Engineer: The target is a bacterial flavin reductase like domain-containing protein: MEDLREVMRHWVTGVSVVTAELEGRIHGMTVGSFVSISIDPPRIIVTLGNQTRTHKMVTQSGLFGVTFLTAEQQSVADRFAGVIPDEGDRMDGIEILRLAQNIPVIADGLGEMACRVIHQYNMPNSTLFVGEVLEARKEDKSTALIYGNRNYHPLEL

The starting minibinder is: QSFFMYFFDDYLDGFQFGDFQDELEDLVEKYLPDVSAEEKEEFKRAMVNGMAFYRENREEFGDNDELFYAAMYARLTDNEKRLLELFEEAAR

Here is the predicted structure of the unmutated complex.
Amino acid sequence: MEDLREVMRHWVTGVSVVTAELEGRIHGMTVGSFVSISIDPPRIIVTLGNQTRTHKMVTQSGLFGVTFLTAEQQSVADRFAGVIPDEGDRMDGIEILRLAQNIPVIADGLGEMACRVIHQYNMPNSTLFVGEVLEARKEDKSTALIYGNRNYHPLEL
Amino acid sequence: QSFFMYFFDDYLDGFQFGDFQDELEDLVEKYLPDVSAEEKEEFKRAMVNGMAFYRENREEFGDNDELFYAAMYARLTDNEKRLLELFEEAAR
């Protein structure tokens, strides 16, 4: 397993935040697990750890948002990864947008998506959620946030 | 390498992006069930602060887990060190 961890250290991903709402509460978590499936039908995947608030909320609501982060949003990535102490509600001071079916997404990313869960595959420690994209929003931003080798990196698009 | 450092590595190496605080909560309930709620919160806060400390000093630590663990451990109170030892013993 040390070899697998070492290989994964060099896996390079975009950085996204998955958001959900349940009973009037909004929460979210940072992921590097976003995968595109197809445009038509509009399908994507995210994976969420089984022991997270976001996983519970997505499972119960059947809905989630995705925001692709910009290079200027490193602090957002850290906050939603849970590596900065929460001082109350994690969403405090975070601007959200509401998309199709009133699904919350974090504003001002590279782009945002509102998704409905259509399949859920449970693994030992995480769950793969296949989402139908109900609405997608493009922003006028050009620098992506990338993660690899324990660091964030900007990528000009 | 200690069990707790494998937990840090999972978040640092991008294999399991997730919610560090939520995953830590689960581990604390699993490995420190007989510790008071107050001490559970103390331990969790110390570990989140440890991760924040890594992030603030990542150029110094890089992938040197031993250096990071030693520096993080030195910042812990005596009670936090005791709780970390209990955690490690339970997880073995």
């Amino acid at each position: 397993m040390e070899d697998l961890r070492e290989v994964m250290r060099h896996w390079v991903t975009g950085v996204s935040v998955v958001t959900a709402e349940l009973e009037g509460r909004i929460h979210g978590m940072t992921v590097g697990s976003f995968v595109s499936i197809s445009i038509d039908p509009p399908r994507i995947i995210v994976t969420l750890g089984n022991q997270t608030r976001t996983h519970k909320m997505v499972t119960q609501s059947g809905l989630f948002g995705v925001t692709f982060l910009t290079a200027e949003q490193q602090s957002v990535a850290d906050r939603f990864a849970g590596v900065i102490p929460d001082e109350g509600d994690r969403m405090d001071g975070i601007e959200i947008l509401r998309l199709a079916q009133n699904i919350p997404v974090i504003a001002d990313g590279l782009g945002e998506m509102a998704c409905r869960v259509i399949h859920q595959y449970n693994m030992p420690n995480s769950t793969l959620f296949v989402g139908e994209v109900l609405e997608a929003r493009k922003e006028d931003k050009s620098t992506a946030l990338i993660y690899g080798n324990r660091n964030y990196h900007p990528l000009e698009l | 390498q200690s069990f707790f450092m494998y937990f840090f590595d999972d978040y640092l190496d991008g294999f399991q992006f997730g919610d560090f605080q939520d995953e830590l909560e689960d581990l604390v309930e699993k490995y420190l069930p007989d510790v008071s709620a107050e001490e559970k919160e103390e331990f969790k806060r110390a570990m989140v602060n440890g991760m924040a400390f890594y992030r603030e000093n990542r150029e110094e630590f890089g992938d040197n887990d031993e250096l990071f663990y030693a520096a993080m451990y030195a910042r812990l109170t005596d009670n936090e060190k005791r709780l970390l030892e209990l955690f490690e013993e339970a997880a073995r």

Analyst: Every structure and outcome here is computed by a prediction model rather than measured.

Engineer: The first mutant changes binder Asp9 to Val, Leu12 to Val, Phe17 to Val and Asp63 to Ser. The aspartates pair with target Arg150 and Arg9 respectively, while Leu12 and Phe17 touch target Tyr147.

Analyst: It is predicted to be tolerated, so the start remains the incumbent. Both salt bridges go, but Val12 keeps a backbone hydrogen bond to Tyr147 and Val17 gains one to target Gly49, perhaps compensating.

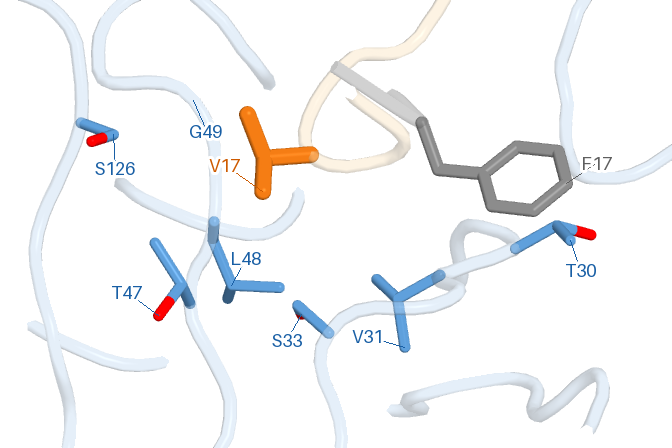
Phe17 to Val near target Thr47, Leu48 and Gly49, with the old side chain gray, the new one orange and target residues blue. In every panel, a dashed line is a polar contact in that particular model; only those that persist from model to model count as bonds in the text.

Engineer: What about Gln1 to Glu and Asp65 to Asn? Gln1 has no steady contact; Asp65, in helix 4, pairs with target Arg150.

Analyst: They are predicted to be harmless and aren't kept. Asn65 hydrogen-bonds to Arg150, so a neutral partner seems sufficient.

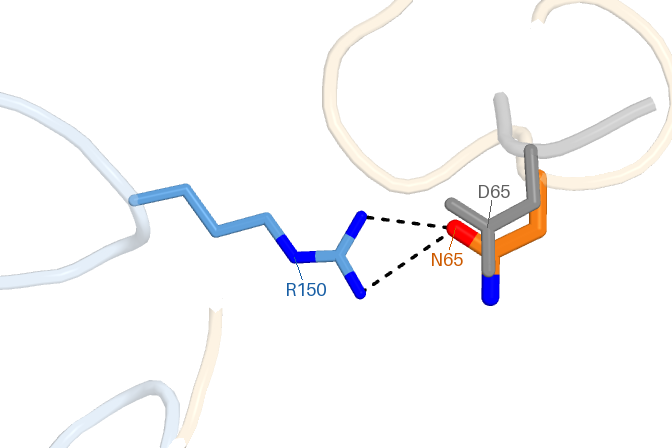
Asp65 to Asn beside target Arg150.

Engineer: And Asp9 to Leu with Leu12 to Phe? Both original helix 1 residues contact target Arg150.

Analyst: The mutant ties in silico and is set aside. Leu9 loses the salt bridge, while Phe12 preserves the bond to target Tyr147. That bond uses the backbone, which probably explains the latitude in side chain.

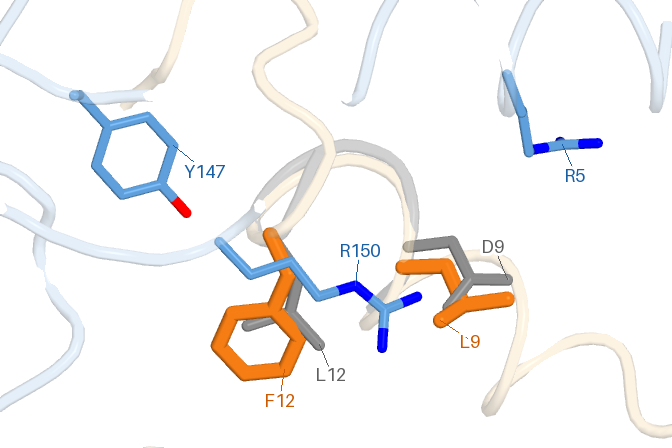
Leu12 to Phe and Asp9 to Leu near target Arg5, Tyr147 and Arg150.

Engineer: In helix 3, take Val48 to Pro and Arg55 to Lys. Val48 rests on target Val83, Ile84 and Pro85; Arg55 pairs with target Asp78.

Analyst: This underperforms in silico and is dropped. Lys55 retains the salt bridge, but Pro48 loses Ile84. Proline may also distort the helix, though neither mutation is isolated.

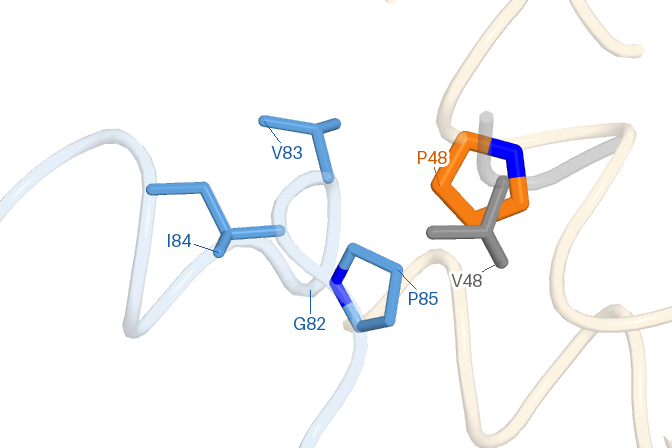
Val48 to Pro against target Val83, Ile84 and Pro85.

Engineer: Consider Asp13 to Glu, Gln21 to Asn, Val48 to Asp and Ala52 to Val. Asp13 pairs with target Arg9 and Arg150, Gln21 bonds to the target's Gly82 and Ile84 backbone, and Val48 and Ala52 adjoin target Val83.

Analyst: The set is predicted to be damaging and is discarded. Glu13 keeps both bridges and Asn21 adds hydrogen bonds, but Asp48 touches only target Pro85. A charge plausibly suits this hydrophobic patch poorly.

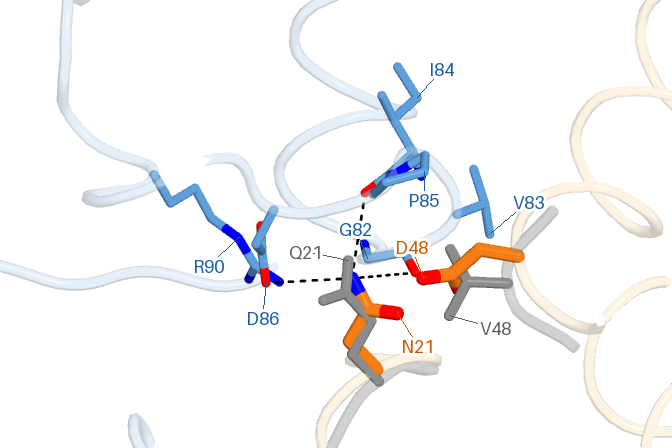
Gln21 to Asn and Val48 to Asp along target Gly82 through Asp86.

Engineer: How about Glu23 to Asp and Asp63 to Glu? Glu23, in helix 2, grazes target Gln51 and Thr52; loop residue Asp63 pairs with target Arg9.

Analyst: They come out level, leaving the incumbent in place. Glu63 has no steady contact, again suggesting that bridge is dispensable.

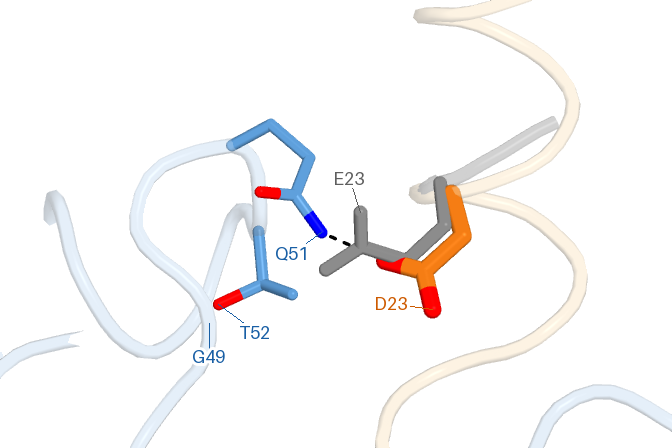
Glu23 to Asp near target Gly49, Gln51 and Thr52.

Engineer: Next are Tyr6 to Leu, Phe20 to Leu, Asp22 to Gln and Arg55 to Val. The originals contact target Arg5, Ala81, Arg53 and Asp78, respectively.

Analyst: The prediction is about unchanged, and none is retained. Two salt bridges disappear, but Leu20 keeps its backbone bond to Ala81. New contacts with target Val83, from binder Val55, Tyr11 and Ala52, may offset the losses.

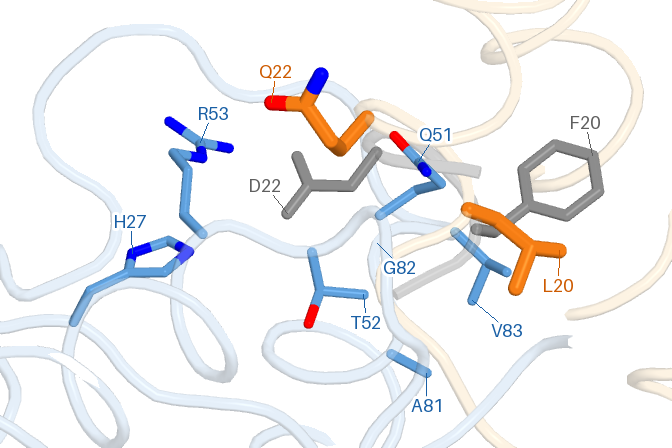
Asp22 to Gln and Phe20 to Leu near target Arg53, Ala81 and Val83.

Engineer: Suppose we combine Asp10 to Asn, Leu12 to Ile, Asp13 to Glu and Asp22 to Lys. Leu12 bonds to target Tyr147; the aspartates pair with target Arg5, Arg9 and Arg150, and Arg53, in that order.

Analyst: That falls far behind in the prediction and is rejected. Helix 1 largely holds, though Asn10 offers only a hydrogen bond. Lys22 loses its hold on target Thr52 and Arg53; repulsion from that arginine is a plausible contributor.

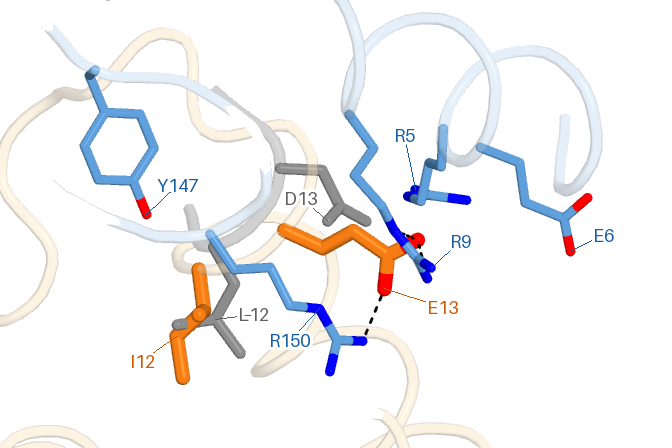
Asp13 to Glu and Leu12 to Ile near target Arg9, Tyr147 and Arg150.

Engineer: What of Asp19 to Glu with Asp22 to Gln? Asp19, in the loop before helix 2, touches target Met29 and Thr52 and pairs with target Arg90. Asp22 holds target Arg53.

Analyst: The pair is far inferior by the score and goes no further. Glu19 keeps Arg90 but leaves Met29 and Thr52, while Gln22 loses Arg53. Gln22 is tolerated in an earlier combination, so I suspect the longer Glu19, or disturbing both together.

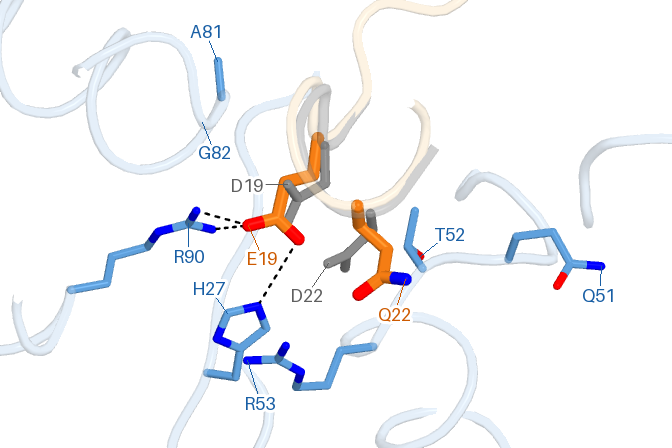
Asp19 to Glu and Asp22 to Gln near target His27, Arg53 and Arg90.

Engineer: And Asp22 to Ser with Arg55 to Leu? The originals pair with target Arg53 and Asp78.

Analyst: They are predicted to be harmful, so the incumbent stands. Ser22 touches target Thr52 and Leu55 target Val83, without either bridge. An earlier mutant loses both and ties, so those losses alone don't explain this.

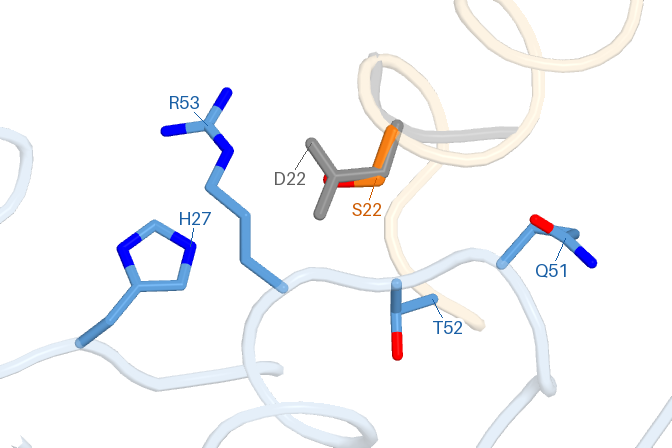
Asp22 to Ser beside target Thr52 and Arg53.

Engineer: Take Leu12 to Phe, Gln21 to Asn, Ala52 to Phe and Tyr69 to Phe. The first three contact target Tyr147, Gly82 and Val83, respectively; Tyr69 has no steady partner.

Analyst: The mutant matches the incumbent in silico without replacing it. Phe12 and Asn21 hydrogen-bond through their backbones, and Phe52 reaches target Ile84. These positions appear permissive.

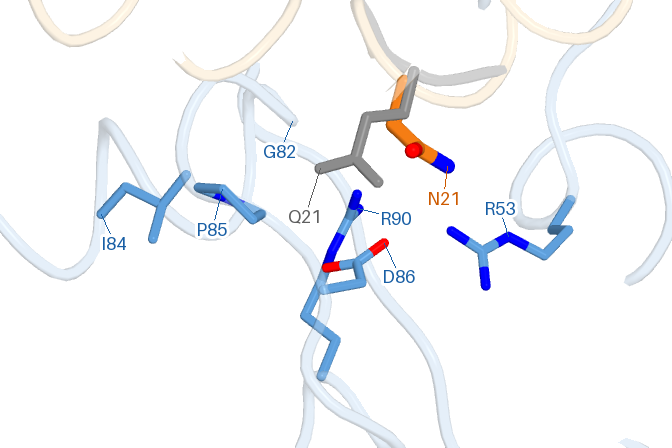
Gln21 to Asn near target Gly82 and Ile84.

Engineer: What about Asp10 to His, Gly18 to Arg, Glu23 to Asp and Arg58 to Ala? Asp10 pairs with target Arg5, Gly18 and Glu23 only skim the target, and Arg58 hydrogen-bonds to target Arg150 and Asn151.

Analyst: They are predicted to be tolerated, but aren't adopted. Binder Asp13 takes over the Arg5 bridge, possibly covering for His10. Ala58 loses both hydrogen bonds, suggesting they are expendable.

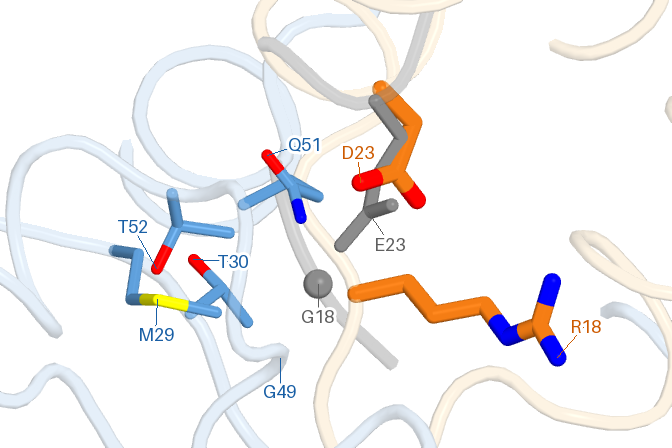
Gly18 to Arg and Glu23 to Asp near target Met29, Thr30 and Gln51.

Engineer: Now Asp26 to Tyr and Arg58 to Val. Asp26, in helix 2, touches target Gln51; Arg58, in helix 3, bonds to target Arg150 and Asn151.

Analyst: This outperforms in silico and becomes the incumbent. Tyr26 lies against Gln51 and Val58 against Asn151. A broader aromatic surface may help, as may removing positive charge near Arg150, although the Ala58 mutant only ties. Neither mutation can claim sole credit.

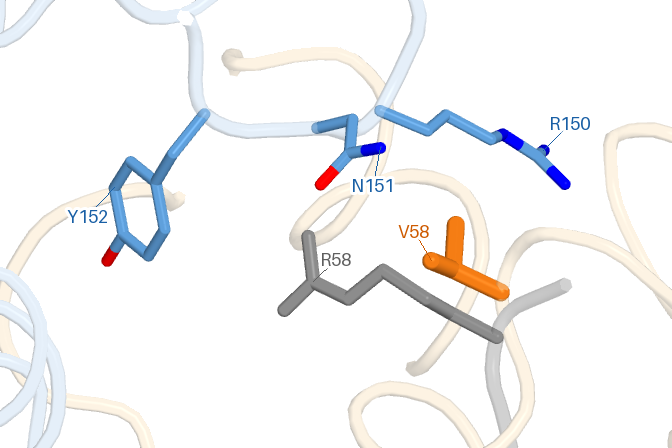
Arg58 to Val beside target Arg150, Asn151 and Tyr152.

Engineer: On that background, consider Asp10 to Glu, Asp13 to Ser, Asp19 to Glu and Gln21 to Leu. The aspartates pair with target arginines, and Gln21 bonds to target Gly82.

Analyst: It comes out behind in the prediction and isn't kept. Glu19 bridges target Arg53 and Arg90, but Glu10 and Ser13 lose their salt bridges and Leu21 its hydrogen bond. Weaker charge pairing along helix 1 may contribute.

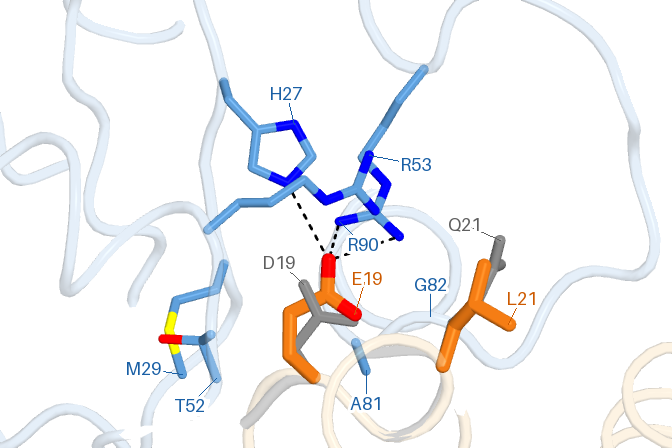
Asp19 to Glu and Gln21 to Leu near target Arg53, Gly82 and Arg90.

Engineer: How about Tyr6 to Gln, Asp9 to Ser, Gln21 to Arg and Ala52 to Ser? The originals contact target Arg5, Arg150, Gly82 and Val83, respectively.

Analyst: Together they are predicted to be advantageous, giving a new incumbent. Gln6 and Ser9 make little contact, Arg21 keeps the backbone bond to Gly82, and binder Ser52 and Asn49 now meet target Pro85. A closer fit to that loop might explain the gain, but no mutation is isolated.

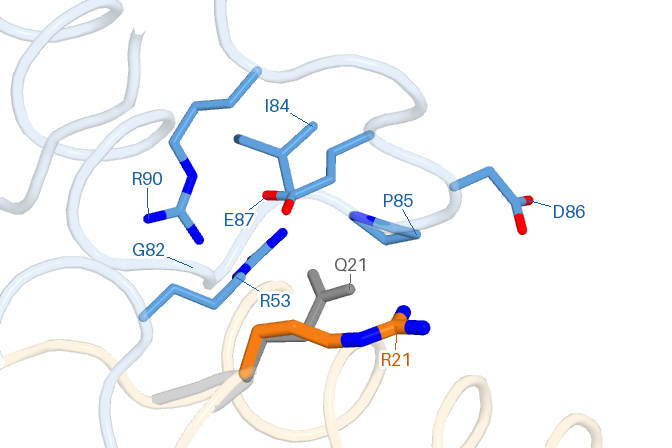
Gln21 to Arg near target Gly82, Asp86 and Glu87.

Engineer: And Ser2 to Pro with Phe17 to Asp? Ser2 has no steady contact, and loop residue Phe17 now only brushes target Met29 and Gly49.

Analyst: The pair is level by the score and isn't carried forward. Asp17 hydrogen-bonds to target Ser33, Thr47 and Gly49; the cost of shedding water from its charge may cancel the benefit.

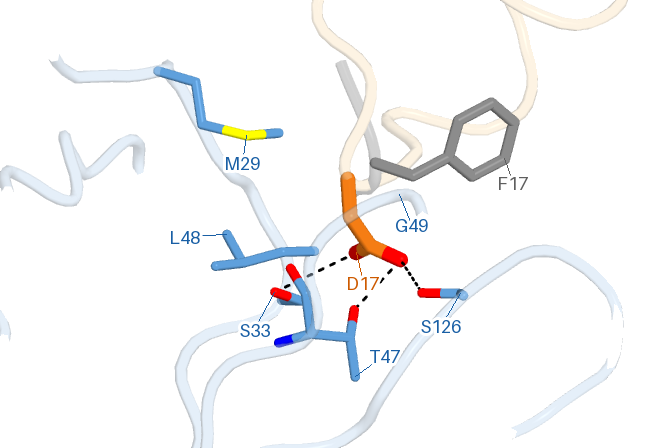
Phe17 to Asp near target Ser33, Thr47 and Gly49.

Engineer: What about Phe20 to Leu and Asn49 to Ile? Phe20 bonds to target Ala81 and touches target Val83; Asn49 touches target Pro85.

Analyst: They are predicted to be harmless, and the incumbent stays. Both keep those contacts, although binder Arg21 loses target Gly82. Position 20 apparently needs no aromatic ring.

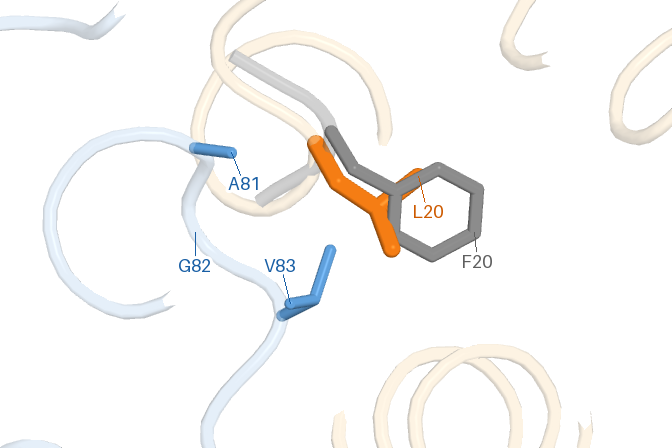
Phe20 to Leu beside target Ala81, Gly82 and Val83.

Engineer: Which design is best overall?

Analyst: The one carrying Tyr6 to Gln, Asp9 to Ser, Gln21 to Arg, Asp26 to Tyr, Ala52 to Ser and Arg58 to Val. It outperforms the start in silico, with a confidently predicted interface: QSFFMQFFSDYLDGFQFGDFRDELEYLVEKYLPDVSAEEKEEFKRAMVNGMSFYRENVEEFGDNDELFYAAMYARLTDNEKRLLELFEEAAR

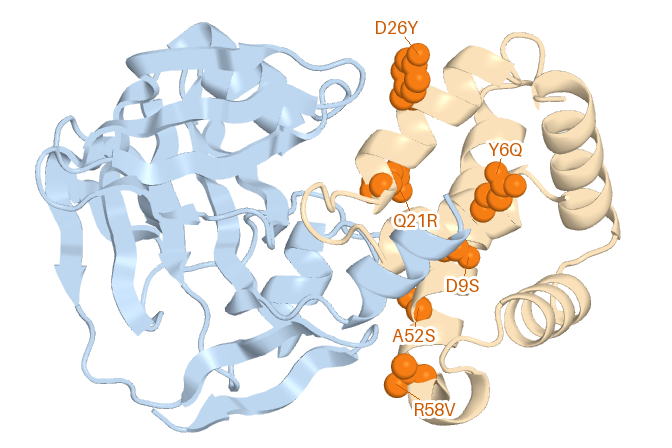
The final complex, with the target pale blue, the binder pale orange and side chains differing from the start as orange spheres.

Engineer: What does this target want from a binder?

Analyst: The predictions favor aspartates facing its arginines: binder Asp13 against Arg9 and Arg150, Asp19 against Arg90 and, less strictly, Asp22 against Arg53. Every mutant altering 13 or 19 falls behind, even with glutamate, though always alongside other mutations. The bridges from binder positions 9, 10, 63 and 65 look more dispensable.

They also favor hydrophobic cover for target Val83 through Pro85, from binder Val48, Met51 and Phe or Leu at 20. Binder positions 12, 20 and 21 bond through their backbones and accept some variety, while Tyr26 and Val58 are favored as a pair. They argue against proline or aspartate at 48, lysine at 22, and changing 19 and 22 together.